# Tuning an 81-residue minibinder against the heat shock protein HslJ

The target is the heat shock protein HslJ from Rhizobiaceae, possibly one domain of it: MKFFTAACAGVFLASAVSAADVPSALQGRWLAESIDGGGVIDRLQTTLEVSAEGGFFGNGGCNRYRGQLKFADKGVAFGPAAATRMACPPATMDQEMKFFRALGEVADFAYDAATRKLTLSDKAGKPLVVLARMDEPAQITITVPGAQSVERNQVAYRCGEETVIADYINAGAVSLVTLTRGDTFTVAANVLAASGAKYAGDALVWWVKGDDATLFDLTKGENDPGLTCAPDA

The starting minibinder, which was the first reference: NFELDGYNVYVMEDMDGKYLLEFVNIQDDSDEYVIEQKEFDYVESTDDTVTIEFKSKQSGKRYRVDVIYKATSTTYKLTQL

Predicted structure:
């Protein structure tokens, strides 16, 4: 997805402010709770991180994005941004598009210590995005001896009312999938199967046949049929 | 995205249609940098694909990333040159 309308309000704003001028109340990792007065989709994270250096970045719901803040007199603006170009289900893309549009209209911010929430507002003071502070994520790195290339295939699935983002990772003999389900993250390894591609991790089985997948929750017992998941074109 | 030399690497496109690679250290996301299209050794794109050749700032080694954009998925293939 491209930021055709990501030009922030005041593209002709005054020069960027130095790192020492970025308010501490704006800095950190933030999770959107409201966009343009509306709610956000359960288990679909739209995030914003603001660095002390004045950079902003995060995930709009589907795509990672980045840019530089611009400050003028008594306001703030999000400058032009770049983004990845992943395709996701329509509801996911809609939330992301609303978020990017809202960012382009931001002119001011306020942090409420009592609620611990950040509000980004337009020039008229209308709230555009309300966010809560996030914890820092943990990281894991795996080095595959002897592999000369890594292939990743990222697919968003609809599983009933739930969106599952699957990230298929192949390097030499190693085959993994990560499953993102709202605020739940699971790593599953490819295992033997009579047909399709079967991945197991934690209490989950992710079984891909053709374009579709089935998500089994092993805590529901052997007779549970699982959730049917399809890529949403 | 793909991983290289301890960084998550994102293939991004700006408003002018130019590509960039954002590198974010897996263990310290405040350690991040960008390689812009003018710094690539090679770039070629179609409606559905992007191929970028670049030099890693960490190792000095050259790499090629092939990106394929499909209707419901995106594939990244990283090859050391």

The structures and binding outcomes here were all computed from predicted interfaces; none has been measured.

The predicted site on the target is rich in arginine. Arg64, Tyr65 and Arg66 sit on one strand, beside a loop running from Pro80 to Ala87 that includes Arg85. A second strand, around Arg152 to Gln154, forms another edge, and Phe57 lies near Arg66.

In the starting model, the binder's Met12 covered the widest patch, from target Arg64 to Arg66 and Ala82 to Thr84. Glu22 and Glu32 formed salt bridges with the arginines. The binder's last strand, through Thr74 and Tyr76, paired backbone to backbone with target Gln154 and Arg152.

Each step below was tried on the reference of that moment.

## Methionine 12 to valine, with glutamate 32 to glutamine

Met12, on the binder's second strand, packed against target Arg64, Tyr65, Arg66, Ala82, Ala83 and Thr84. Glu32, on the fourth strand, formed a salt bridge with target Arg66.

What this pair of mutations did to binding, by prediction, was weaken it, so the reference stayed. Val12 reached only Ala82 and Ala83, while Gln32 gave up its charge pairing and rested on Phe57. The shorter side chain at 12 probably covered too little, though the two mutations can't be separated here.

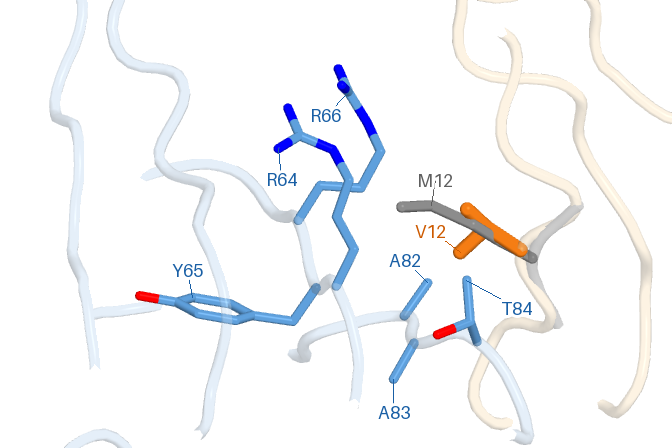
Methionine 12 (gray) to valine (orange), with target residues including Arg64, Arg66 and Ala82 in blue. Throughout, dashed lines are the polar contacts of just the one model drawn; the text follows the consensus of the predictions, so the two can differ.

## Asparagine 8 to leucine, with glutamate 22 to lysine

Asn8, on the second strand, had no lasting contact with the target. Glu22, on the third, held salt bridges with target Arg64 and Arg66 and also lay against Arg66.

Flagging this double mutation: probably far looser than the reference, which was kept. The model offered no trustworthy placement for the variant, so its contacts can't be read. A likely factor is charge, since lysine would put a positive group where glutamate had faced two arginines. Leucine 8 was not tested alone.

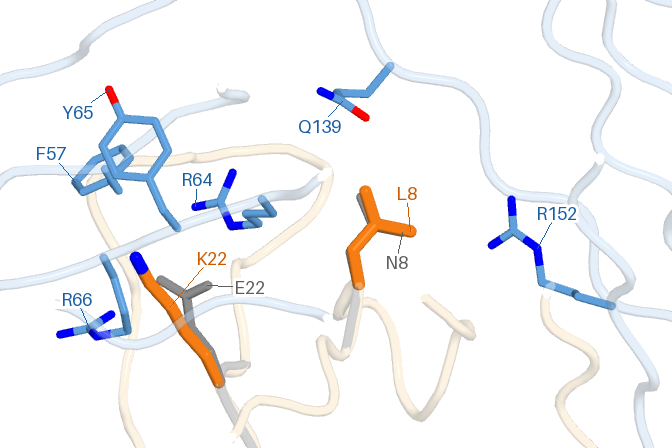
Glutamate 22 to lysine and asparagine 8 to leucine, laid onto the earlier design's pose, near target Arg64 and Arg66.

## Tyrosine 19 to arginine, with aspartate 48 to glycine

Tyr19, on the third strand, and Asp48, in a loop, each made only marginal contact with target Arg85.

With both mutations introduced into the binder, binding to the target was predicted to stay about the same, and the reference did not change. Neither new residue held a steady contact. The binder's Asp47 lost its backbone hydrogen bond to Arg85, but Glu44 gained a salt bridge with that arginine, and Asp14 and Leu20 settled against Ala82. These losses and gains may have roughly cancelled.

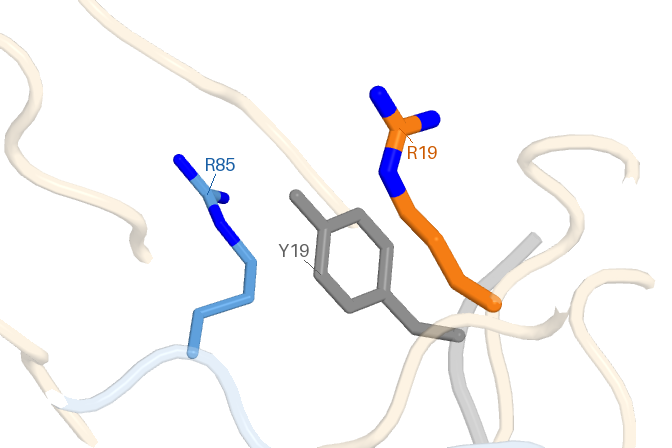
Tyrosine 19 to arginine, with target Arg85.

## Tyrosine 69 to glutamate, with leucine 78 to methionine

Tyr69, on the seventh strand, packed against target Arg85. Leu78, on the last strand, shared a backbone-to-backbone hydrogen bond with target Val150.

For this double variant, the predicted binding affinity declined, and the reference was retained. Glu69 did form a salt bridge with Arg85, and the binder's Asp29 gained one with target Arg29. Against that, the backbone bonds from Leu78 and Asp47 were gone. Those losses may have outweighed the new charge pairs, but the model doesn't say which mutation mattered more.

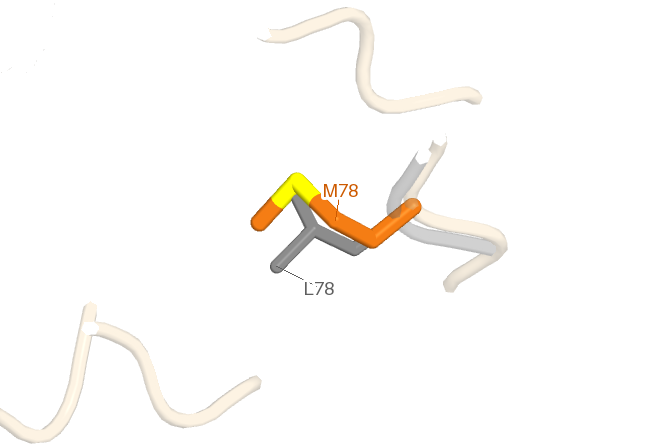
Leucine 78 to methionine, the old binder laid onto the new pose, with no target residue close enough to be drawn.

## Phenylalanine 2 to tyrosine

Phe2, on the binder's first strand, only grazed target Arg152.

The binder bearing this mutation was predicted to engage the target about as tightly as the reference did, so nothing was carried forward. Tyr2 touched Arg152 just as lightly, and the binder's Leu20 picked up a contact with Ala82. The two rings are similar in size, and the added hydroxyl found no recorded partner on the target, which fits the small effect.

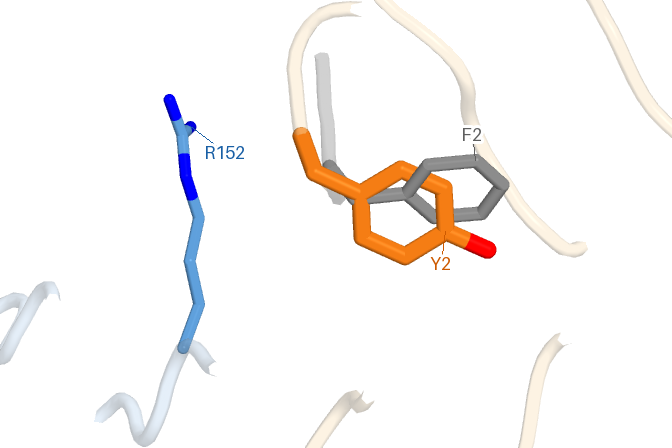
Phenylalanine 2 to tyrosine, beside target Arg152.

## Aspartate 48 to lysine, with alanine 71 to threonine

Asp48 brushed target Arg85 from its loop, and Ala71, in another loop, had a similarly faint contact with target Ala87.

What these mutations did to binding, by prediction, was leave it about as it was, and the reference stood. Lys48 lost touch with the target, and Thr71 remained at the margin near Ala87. Elsewhere, the binder's Glu13 came to rest on Arg85 and Tyr19 hydrogen-bonded to it. Both mutated positions seem too peripheral to matter much.

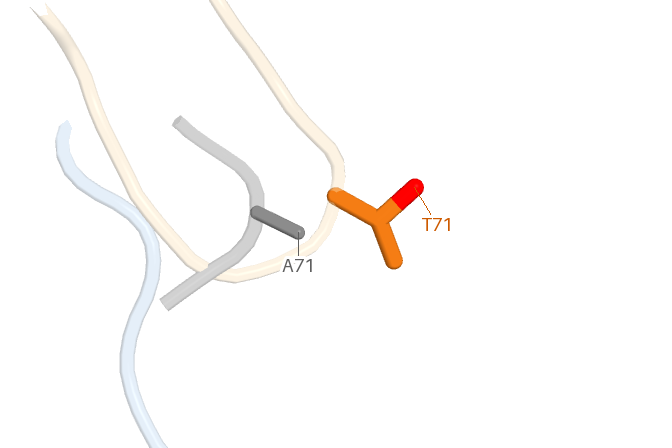
Alanine 71 to threonine, with no target residue close enough to be drawn.

## Glutamate 22 to leucine, with glutamate 32 to asparagine

Both glutamates faced the arginine strand: Glu22 bridged target Arg64 and Arg66, and Glu32 bridged Arg66.

Flagging this pair: probably looser than the reference, which was therefore kept. Leu22 still lay against Arg66, but Asn32 had no steady contact, and all three salt bridges were missing. Losing negative charge beside two arginines is a reasonable explanation, although this step can't divide the cost between the two positions.

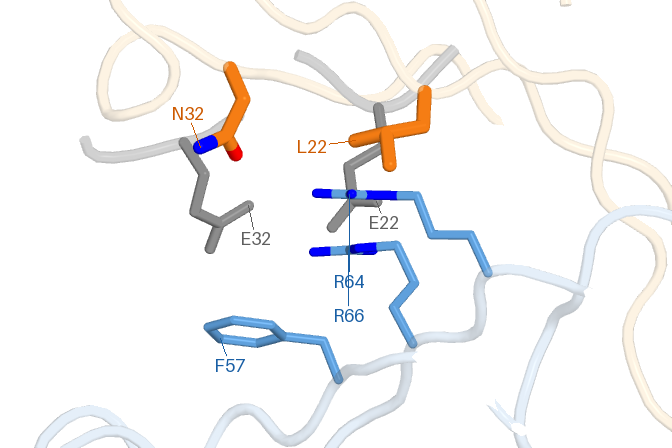
Glutamate 22 to leucine and glutamate 32 to asparagine, near target Phe57, Arg64 and Arg66.

## Valine 11 to isoleucine, with alanine 71 to leucine

Val11, on the second strand, lightly touched target Ala83 and Thr84. Ala71 was again the loop residue at the edge of Ala87.

With these two mutations in the binder, binding to the target was expected to stay about the same, and the reference was unchanged. Ile11 and Leu71 kept the same faint contacts as the residues they replaced. Extra hydrophobic bulk probably adds little where it gains no new surface.

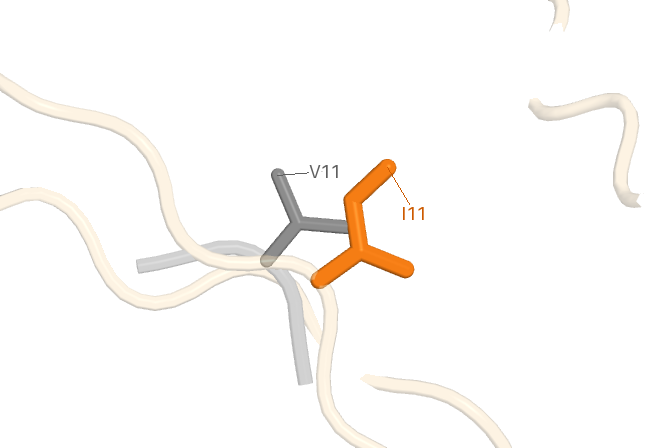
Valine 11 to isoleucine, with no target residue close enough to be drawn.

## Methionine 12 to histidine, with isoleucine 26 to valine

Met12 still had its broad contact from target Arg64 to Thr84. Ile26, in a loop, packed against target Gln139.

For this variant, the predicted binding affinity declined, and the reference remained in place. His12 touched all the same residues and even hydrogen-bonded to the backbone of Ala82, while the binder's Glu32 gained a salt bridge with Arg64. Val26, however, lost Gln139. The contacts don't clearly explain the result; a polar ring may suit this patch less well than methionine's flexible, greasy chain.

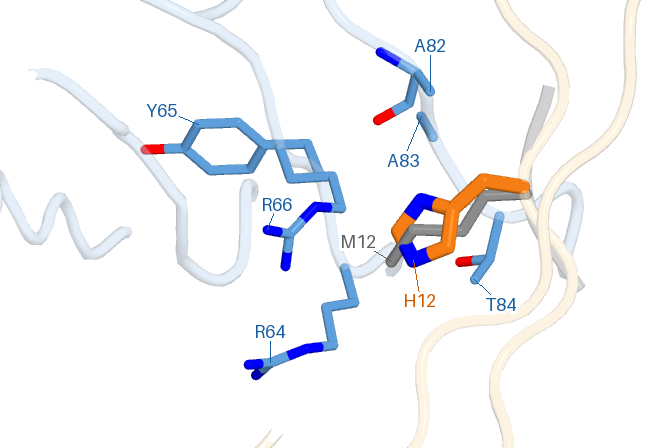
Methionine 12 to histidine, the old binder laid onto the new pose, with target residues including Arg64, Arg66 and Ala82.

## Tyrosine 10 to tryptophan, with tyrosine 69 to glutamine

Tyr10, on the second strand, packed against target Arg64 and Thr84. Tyr69 lay against target Arg85.

The binder bearing both mutations was predicted to engage the target less tightly than the reference did, and neither was kept. Trp10 held the same two residues as before. Gln69 moved from Arg85 to Met86, and Asp47 again lost its backbone bond to Arg85. Losing the aromatic contact with Arg85 may have contributed, but the larger ring at 10 can't be cleared of blame.

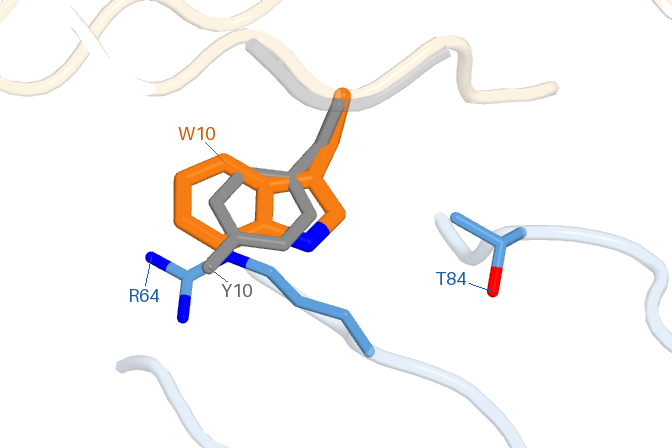
Tyrosine 10 to tryptophan, with target Arg64 and Thr84.

## Glutamate 13 to lysine

Glu13, on the second strand, paired backbone to backbone with target Ala83.

What this mutation did to binding, by prediction, was leave it roughly unchanged, so the reference carried on. The backbone pairing survived. Lys13 lay along Arg85 but put like charges close together. Other new contacts included a salt bridge from the binder's Glu3 to Arg152 and a hydrogen bond from Tyr19 to Arg85. The charge clash may have offset those gains.

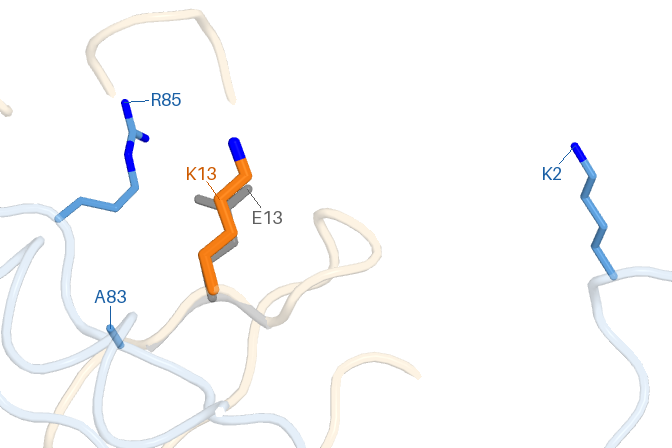
Glutamate 13 to lysine, with target Lys2, Ala83 and Arg85.

## Glutamate 13 to glutamine, with aspartate 29 to proline

Glu13 had the same backbone pairing with Ala83. Asp29, in a loop, sat uncomfortably near two negative target residues, Glu49 and Glu136.

Flagging this pair: probably tighter than the reference. Both mutations were carried forward, making this the new reference. Gln13 kept the pairing and also packed against Arg85, to which Tyr19 now hydrogen-bonded. Pro29 only skimmed Gln139, but the like-charge contact was gone. Relief of that repulsion is a plausible cause, though the credit can't be divided.

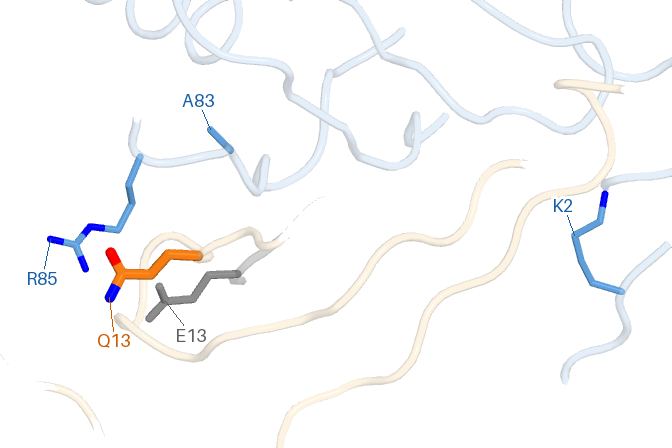
Glutamate 13 to glutamine, with target Lys2, Ala83 and Arg85.

## Glutamine 13 to leucine

In the new reference, Gln13 paired with Ala83 through its backbone and lay against Arg85.

With leucine introduced here, binding to the target was predicted to stay about the same, and glutamine was kept. Leu13 made the same two contacts. The backbone pairing doesn't depend on the side chain, which probably explains why this position tolerated the change.

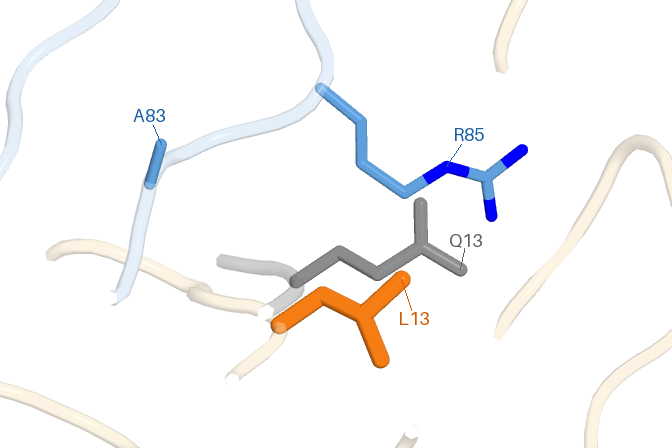
Glutamine 13 to leucine, with target Ala83 and Arg85.

## Glutamate 32 to methionine

Glu32 still formed its salt bridge with target Arg66.

For this single variant, the predicted binding affinity improved, and Met32 joined the reference. The salt bridge disappeared, and the new side chain packed against Phe57 instead. A flexible, greasy chain against an aromatic ring seems to have been worth more here than the charge pair.

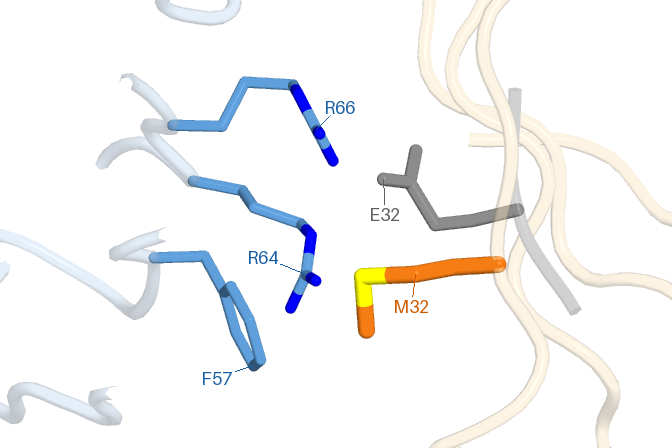
Glutamate 32 to methionine, with target Phe57, Arg64 and Arg66.

## Methionine 12 to isoleucine

Met12 still spanned target Arg64, Tyr65, Arg66, Ala82, Ala83 and Thr84.

The binder bearing isoleucine here was predicted to engage the target less tightly than the reference did, so methionine stayed. Ile12 kept Arg66, Ala82 and Ala83 but lost the other three. With no second mutation involved, the loss belongs to this position, and the branched, shorter chain probably reaches less of the surface.

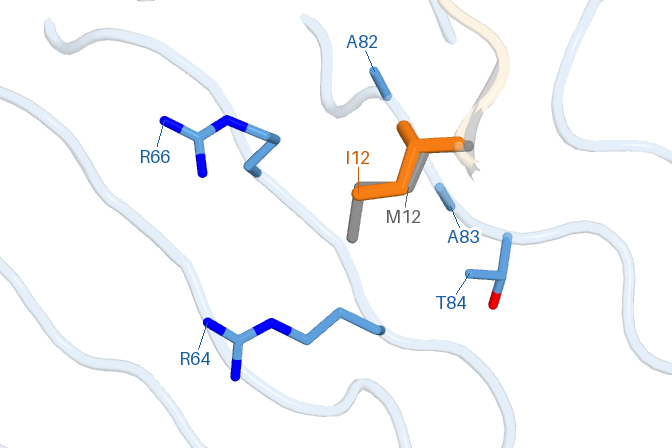
Methionine 12 to isoleucine, the old binder laid onto the new pose, with target residues including Arg64, Arg66 and Ala82.

## The final design

The best design overall was the reference with Gln13, Pro29 and Met32, predicted to bind far better than the starting one: NFELDGYNVYVMQDMDGKYLLEFVNIQDPSDMYVIEQKEFDYVESTDDTVTIEFKSKQSGKRYRVDVIYKATSTTYKLTQL

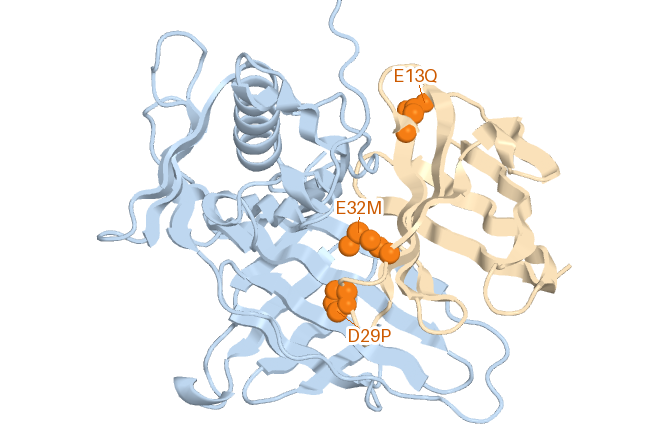
The whole final complex, with the target pale blue, the binder pale orange, and the side chains that differ from the start as orange spheres.

## What this target wants from a binder

The predictions favor a long, flexible, hydrophobic side chain at position 12. Isoleucine alone was worse, and valine and histidine also fell short, each alongside another mutation. Position 32 favors methionine against Phe57, even at the cost of a salt bridge.

Position 22 is best left as glutamate facing Arg64 and Arg66. Both replacements did worse, lysine's step by far, though each had a partner. Tyrosine at 69, against Arg85, is also the safer choice, with the same caveat.

Position 13 is forgiving as long as its backbone pairs with Ala83. Near Glu49 and Glu136, avoiding negative charge looks sensible, but proline 29 was only tested together with glutamine 13. Keep the last strand's backbone pairing with Arg152 and Gln154, which the final model retains. Expect little from positions 2, 11, 48 and 71, where contacts were faint and the changes tried barely moved the prediction.